# Reshaping a nanobody against a BPSL0067 family protein

An arginine on one strand of the target, a BPSL0067 family protein from Oxalobacteraceae, meets four residues of the starting nanobody. All structures and binding changes here are computed, not measured.

Target: MEYRYHGDMNQLQGHDPVGTGECVALVQAYAKAPRTVYWRPGKHVIDTSYIAPGTAIATFSSPAASFQPTHGNHAALFMYAGPKDPISHQAKYIVVMDQWKGRRVRSRRIDYYSPEAAKAKRILDSDNAAAFYVIR

Starting nanobody: EVQLAESGGGLVEPGGSLRLSCAASGRTDGILFMGWGRQAPGKQRELVATIESDGSIYYVDSVKGRFTISRDNAKNTVYLQMNSLKPEDTAVYYCNADEPYSAGINFISWGQGTQVTVSS

Predicted starting complex, target first:
Amino acid sequence: MEYRYHGDMNQLQGHDPVGTGECVALVQAYAKAPRTVYWRPGKHVIDTSYIAPGTAIATFSSPAASFQPTHGNHAALFMYAGPKDPISHQAKYIVVMDQWKGRRVRSRRIDYYSPEAAKAKRILDSDNAAAFYVIR
Amino acid sequence: EVQLAESGGGLVEPGGSLRLSCAASGRTDGILFMGWGRQAPGKQRELVATIESDGSIYYVDSVKGRFTISRDNAKNTVYLQMNSLKPEDTAVYYCNADEPYSAGINFISWGQGTQVTVSS
Repeated sequence: MEYRYHGDMNQLQGHDPVGTGECVALVQAYAKAPRTVYWRPGKHVIDTSYIAPGTAIATFSSPAASFQPTHGNHAALFMYAGPKDPISHQAKYIVVMDQWKGRRVRSRRIDYYSPEAAKAKRILDSDNAAAFYVIR
Repeated sequence: EVQLAESGGGLVEPGGSLRLSCAASGRTDGILFMGWGRQAPGKQRELVATIESDGSIYYVDSVKGRFTISRDNAKNTVYLQMNSLKPEDTAVYYCNADEPYSAGINFISWGQGTQVTVSS
């Protein structure tokens, strides 16, 4: 089962944070995602040809493939993917609607980084399109 | 913050043309991406076209060959030339641009939108 916000995501831009103000609260409130203990990784976002706008996505900790906020995981509502790389066929970036404490709900672009580039540039999973999966 | 002002929308018959403009003001230094999204009634906002500061351009398949995005970096302005318009192009068109916040975080600013209606 995937979780999806069916309302107008345009109306979320600039909204005060919902719930606790943490990233999880946004997807729970709008996409009706369950408690995080039940989240499992589904489709890998940058490898998927179509993901419906409003779909809840998250990063997951290895090796348990689980979501635990204390491990730096992030959750967001998917808006759209950027162009596919012609060789890898992976999206070069994604655009999401998210929130975190101290910040209003906003859309942002999350770029793809290879494992080597992410390590070299110290890119967090929350800031790397490659780290996101559809929540199921 | 970046402020975005769209213009150029209107009512046009199928096969017609419109040119949208979007001027960015405020904190415009370092904008890497500008582009256009659109939202039809009852649907979510979708990507239409993007143009990067290095001139790289992307179009979604449904508009390739009909729409042309261009950018005037000196004016911080992006344009969308829309030709061969179809009723399914009817939507509010929103301009967007990067809004750099901190290292590794690029928020997207959106304009208020301009209505494009394609009907006889």

That arginine is target Arg109. Numbering is sequential along each chain, not by an antibody scheme. Replacements are always in the nanobody, and each mutant is built on and compared with the current lead, initially the starting design.

## Mutant 1

Problem: In CDR3, Asp98 forms a salt bridge with target Arg109, and Asn106 pairs with its backbone. Does p.Asp98Thr with p.Asn106Ser retain less predicted affinity?

Solution: Yes, it is predicted to retain less. Thr98 merely packs against Arg109, while Ser106 keeps the backbone bond. Nanobody Glu52 takes over the salt bridge, so lost charge pairing is an incomplete explanation.

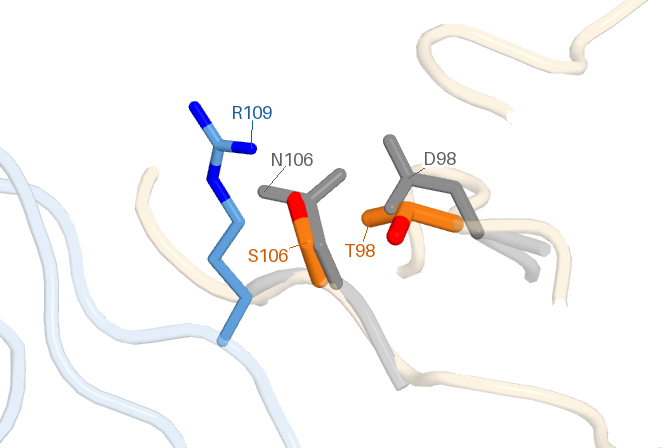
Replacements p.Asn106Ser and p.Asp98Thr beside target Arg109, with old side chains gray, new ones orange and target residues blue. Throughout, dashed lines are the polar contacts of just the one model drawn; the description keeps to bonds found in a majority of the models.

## Mutant 2

Problem: Ile108 in CDR3 contacts target Gln13, Val95, Ser107, Arg108 and Arg109. What does p.Ile108Val, with p.Asp98Asn and p.Asn106Ile at the two Arg109 contacts, do to affinity?

Solution: It raises predicted affinity, making this the current lead. Asn98 has no steady contact, Glu52 again bridges to Arg109, and Val108 loses Gln13 and Val95. Ile106 adds packing against Arg109 to its backbone bond, a plausible but unisolated benefit.

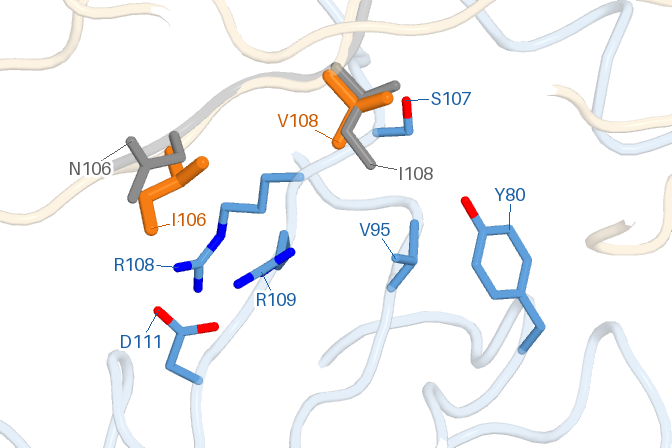
Replacements p.Ile108Val and p.Asn106Ile near target Val95 and Ser107 to Arg109.

## Mutant 3

Problem: Glu52 in CDR2 pairs with target Arg109; Val108 lies along target Ser107 to Arg109. Predict the effect of p.Glu52Asp with p.Val108Thr on complex formation.

Solution: It is predicted to be strongly disfavoured, with no reliable pose. Aspartate may fall short of the arginine, or threonine's hydroxyl may suit the packing poorly.

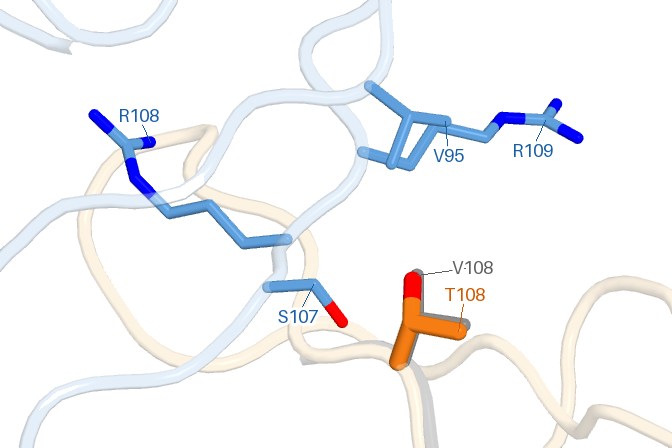
Replacement p.Val108Thr, overlaid on the earlier pose, near target Val95 and Ser107 to Arg109.

## Mutant 4

Problem: Phe33 in CDR1 rests against target Arg109; Glu99 in CDR3 pairs with target Arg106. Does p.Phe33Asp with p.Glu99Asp do anything to binding?

Solution: Yes, it weakens predicted binding. Asp33 bridges to Arg109, but the shorter Asp99 loses its partner. The new charge pair apparently cannot repay both losses.

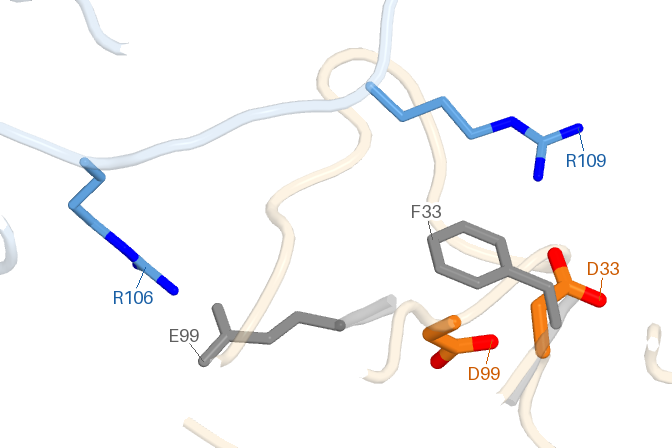
Replacements p.Phe33Asp and p.Glu99Asp with target Arg106 and Arg109.

## Mutant 5

Problem: Phe33 touches target Arg109; Phe107 in CDR3 touches target Trp100, Arg103 and Arg106. Would binding be better or worse after p.Phe33Glu with p.Phe107Leu?

Solution: Worse, the prediction says. Glu33 bonds to target Tyr93 and Arg109, but Leu107 reaches only Arg106, and nanobody Trp110 loses its hydrogen bond to target Ser107. Flat rings may suit these arginines better.

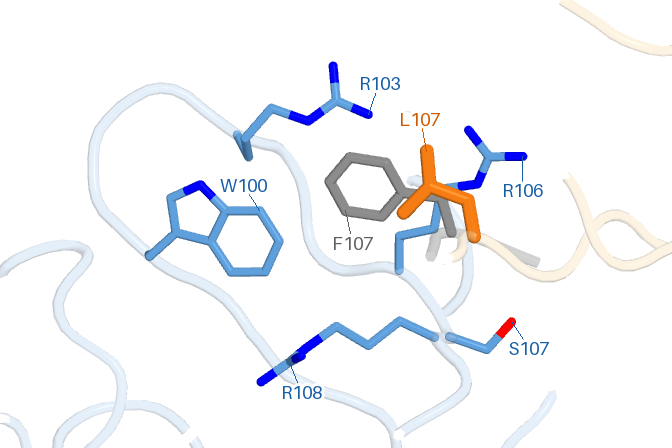
Replacement p.Phe107Leu near target Trp100, Arg103 and Arg106.

## Mutant 6

Problem: Phe33 and Val108 touch target Arg109, and Glu99 pairs with target Arg106. Will p.Phe33Tyr, p.Glu99Gln and p.Val108Tyr let the nanobody engage more strongly?

Solution: No, predicted engagement is far weaker, and no convincing complex emerges. Tyr108 may crowd the paired backbones, though the other replacements could also be responsible.

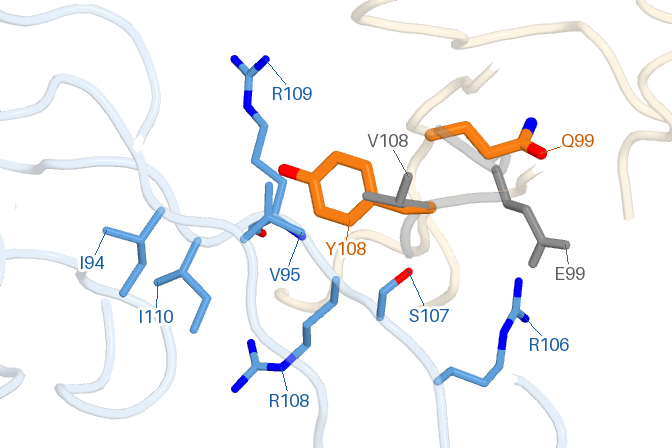
Replacements p.Val108Tyr and p.Glu99Gln, overlaid on the earlier pose, near target Val95 and Arg106 to Arg109.

## Mutant 7

Problem: Leu32 in CDR1 has no steady contact; Val108 packs against target Arg108 and Arg109. Does p.Leu32Ile with p.Val108Ile retain less predicted affinity?

Solution: No, it is predicted to hold more and becomes the current lead. Ile32 grazes Arg109, while the restored Ile108 regains target Val95. Its extra carbon probably improves hydrophobic packing, although Ile32 may contribute.

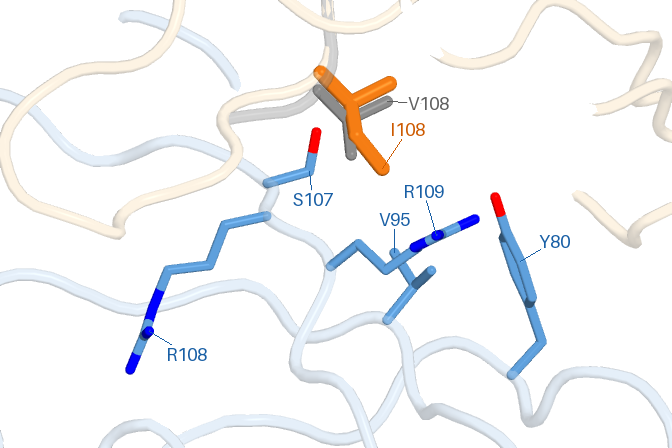
Replacement p.Val108Ile near target Tyr80, Val95 and Ser107 to Arg109.

## Mutant 8

Problem: Phe33 packs against target Arg109, and Glu52 pairs with its charge. What does p.Phe33Glu with p.Glu52Ile do to affinity?

Solution: It sharply reduces predicted affinity. Glu33 only brushes Arg109, and Ile52 makes no lasting contact. Framework Gln39 and Gln44 also lose their bonds to target Gly7 to Met9, with Gln44 finding other partners. The acid apparently cannot simply be relocated.

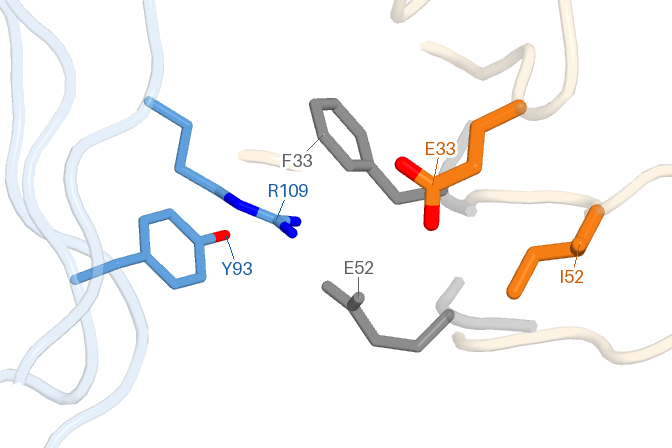
Replacements p.Phe33Glu and p.Glu52Ile with target Tyr93 and Arg109.

## Mutant 9

Problem: Glu52 forms a salt bridge with target Arg109. Predict the effect of p.Glu52Arg on complex formation.

Solution: It is predicted to be heavily disfavoured, and the nanobody's placement becomes uncertain. An attraction has presumably become repulsion between two arginines.

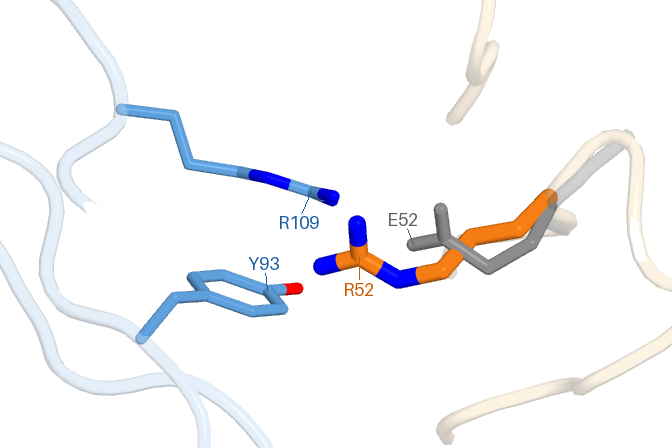
Replacement p.Glu52Arg, overlaid on the earlier pose, with target Tyr93 and Arg109.

## Mutant 10

Problem: Phe33 lies against target Arg109; Gly104 in CDR3 has no steady contact. Does p.Phe33Glu with p.Gly104His do anything to binding?

Solution: Yes, modelled binding weakens. Glu33 bonds to target Tyr93 and Arg109, and His104 reaches target Ile123 and Asp127. These added contacts do not explain the decline; losing the phenyl ring might.

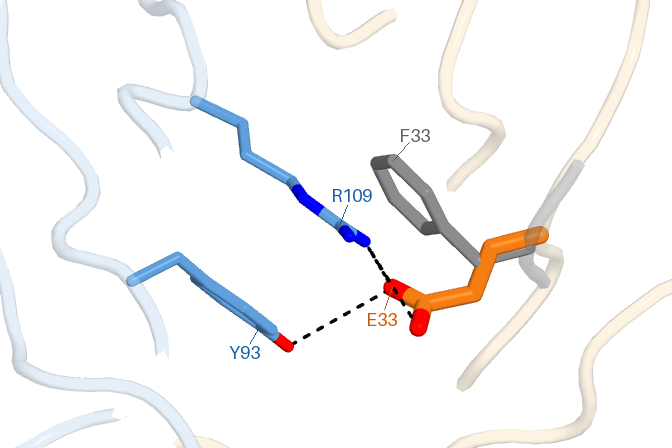
Replacement p.Phe33Glu with target Tyr93 and Arg109.

## Mutant 11

Problem: Phe33 touches target Arg109, Glu99 now just grazes target Arg106, and Phe107 covers target Trp100, Arg103 and Arg106. Is binding better or worse after p.Phe33Asp, p.Glu99Trp and p.Phe107Gln?

Solution: Much worse, by prediction. Asp33 bridges to Arg109 while Glu52 lets go, Trp99 finds no steady partner, and Gln107 scarcely meets target Arg106 and Ser107. Losing two packed rings is a likely cost.

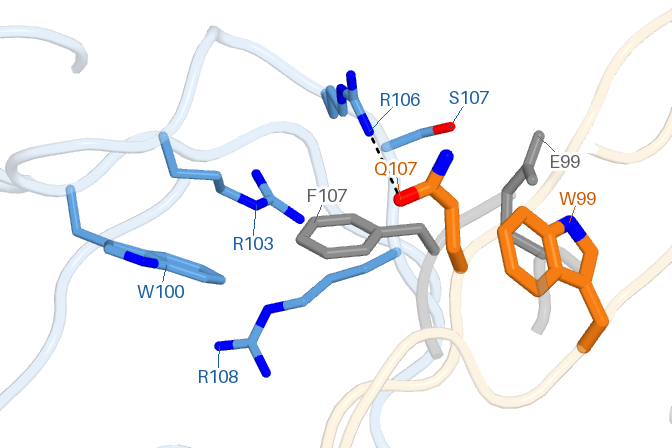
Replacements p.Phe107Gln and p.Glu99Trp near target Trp100, Arg103 and Arg106.

## Mutant 12

Problem: Glu52 offers its carboxylate to target Arg109. Will p.Glu52Gly let the nanobody engage more strongly?

Solution: No, predicted engagement is far weaker. Gly52 makes no steady contact. Removal alone is costly, suggesting that the salt bridge itself matters, though glycine may also loosen CDR2.

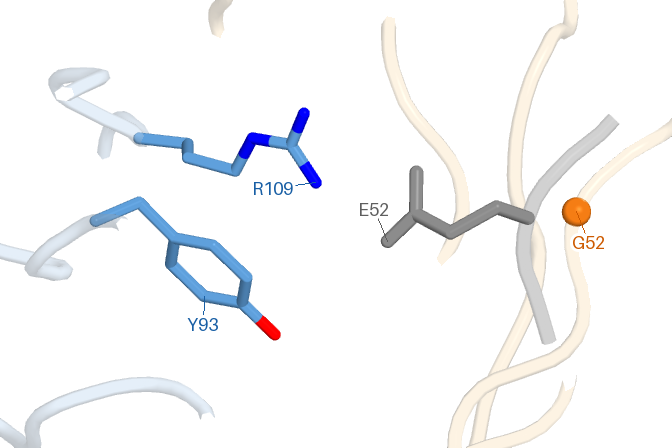
Replacement p.Glu52Gly with target Tyr93 and Arg109.

## Mutant 13

Problem: Phe33 touches target Arg109; Phe107 covers target Trp100, Arg103 and Arg106; Ile108 packs on target Val95, Arg108 and Arg109. Does combining p.Phe33Glu, p.Phe107Leu and p.Ile108Val retain less predicted affinity?

Solution: Yes, it is expected to retain less. Val108 keeps its packing and Glu33 bridges to Arg109, but Glu52 loses that bridge and Leu107 holds only Arg106. As in mutant 5, the missing rings are plausible causes.

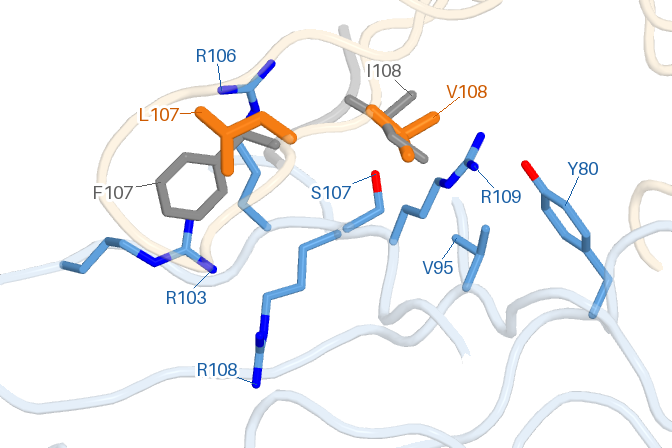
Replacements p.Ile108Val and p.Phe107Leu near target Val95, Arg103 and Arg106 to Arg109.

## Mutant 14

Problem: Glu52 pairs with target Arg109. What does p.Glu52Tyr do to affinity?

Solution: Predicted affinity drops steeply, leaving no trustworthy pose. Tyrosine can stack on arginine, but here it seems no substitute for a negative charge.

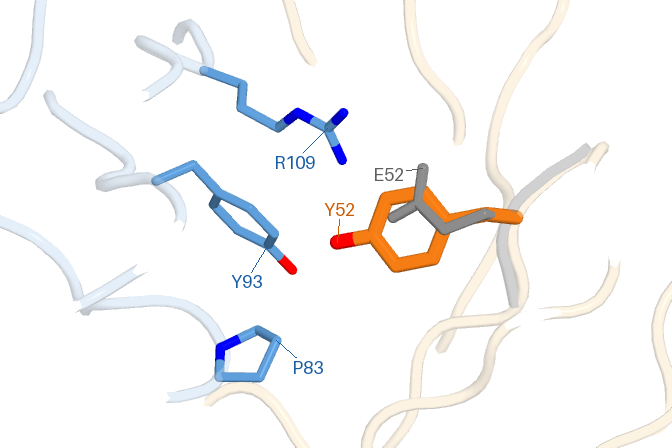
Replacement p.Glu52Tyr, overlaid on the earlier pose, with target Pro83, Tyr93 and Arg109.

## Mutant 15

Problem: Phe33 packs against target Arg109. Predict the effect of p.Phe33Leu on complex formation.

Solution: It is predicted to be strongly disfavoured. The nanobody shifts, Leu33 meets target Pro83 and Lys92 instead, and Ile108 leaves target Val95. Hydrophobicity alone appears insufficient; the ring may help set the pose.

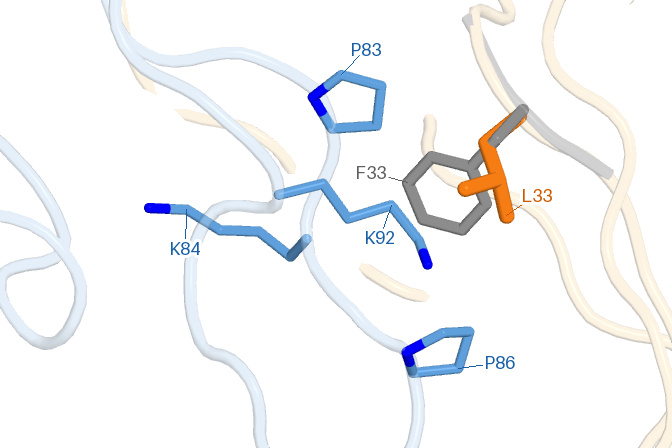
Replacement p.Phe33Leu, with the old nanobody overlaid on the new pose, near target Pro83 and Lys92.

## Mutant 16

Problem: Phe33 touches target Arg109, Tyr58 in CDR2 touches target Pro83, and Phe107 covers target Trp100, Arg103 and Arg106. Do p.Phe33Trp, p.Tyr58Asp and p.Phe107Arg together do anything to binding?

Solution: Yes, they greatly weaken predicted binding, and no dependable pose remains. Arg107 would face positive neighbours, Asp58 gives up a ring, and Trp33 adds bulk. Any could be responsible.

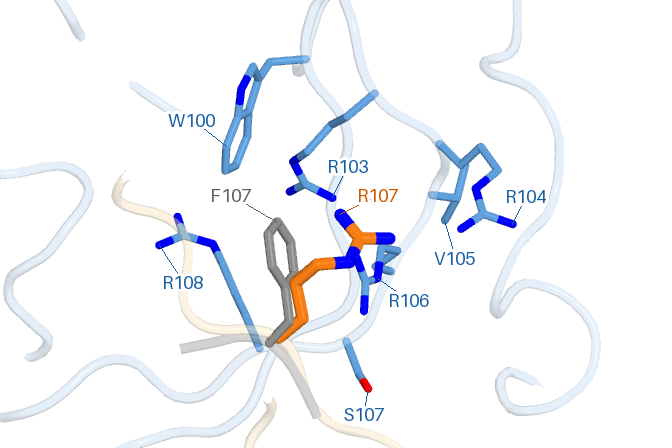
Replacement p.Phe107Arg, overlaid on the earlier pose, near target Trp100, Arg103 and Arg106.

## Mutant 17

Problem: Gly104 makes no steady contact with the target. Would binding be better or worse after p.Gly104His alone?

Solution: Better, by prediction, and this becomes the current lead. His104 packs against target Ile123 and Asp127, and Phe107 gains target Arg108, probably extending the interface usefully. In hindsight, p.Phe33Glu is the likely liability in mutant 10.

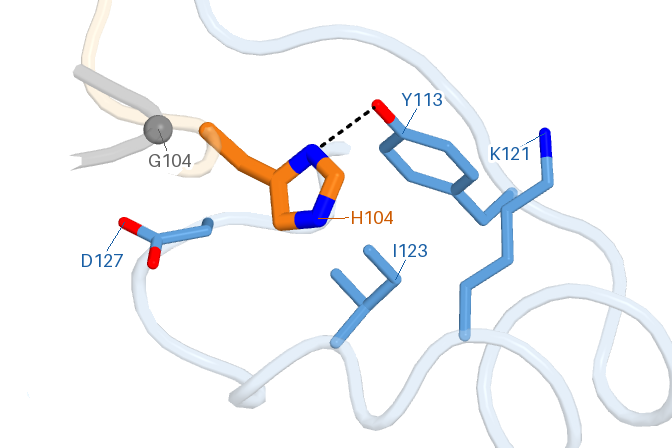
Replacement p.Gly104His near target Tyr113, Lys121, Ile123 and Asp127.

## What this target wants

Mutant 17 is the best design overall, with a confidently modelled interface and far better predicted binding than the start. It carries p.Leu32Ile, p.Asp98Asn, p.Gly104His and p.Asn106Ile.

Final nanobody: EVQLAESGGGLVEPGGSLRLSCAASGRTDGIIFMGWGRQAPGKQRELVATIESDGSIYYVDSVKGRFTISRDNAKNTVYLQMNSLKPEDTAVYYCNANEPYSAHIIFISWGQGTQVTVSS

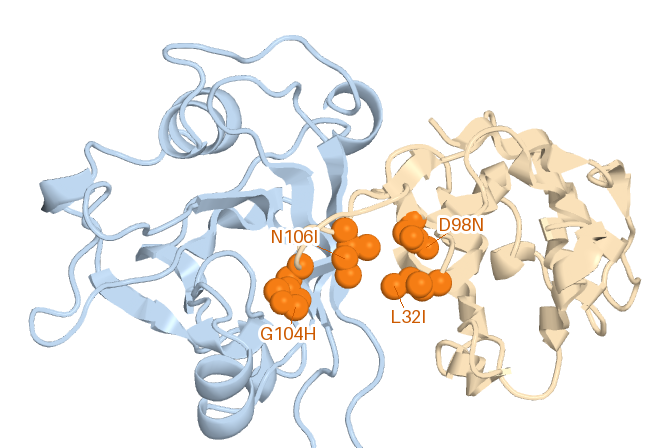
The final complex, with the target pale blue, the nanobody pale orange and side chains differing from the start as orange spheres.

The predictions favour surrounding target Arg109 with a charged partner, Glu52, an aromatic ring, Phe33, and the aliphatic Ile106 and Ile108, whose backbones also pair with the target strand. They favour histidine at 104 to reach target Ile123 and Asp127. Phenylalanine at 107 appears to suit target Trp100 and its neighbouring arginines, though it is never replaced alone. Framework Gln39, Gln44, Arg45, Leu47 and Trp110 provide further contacts, untested here.

The predictions argue against removing or reversing the charge at 52 and against leucine or an acid at 33, even when the acid forms a salt bridge. On weaker evidence from combined replacements, they also discourage non-aromatic residues at 107 and polar or bulky ones at 108.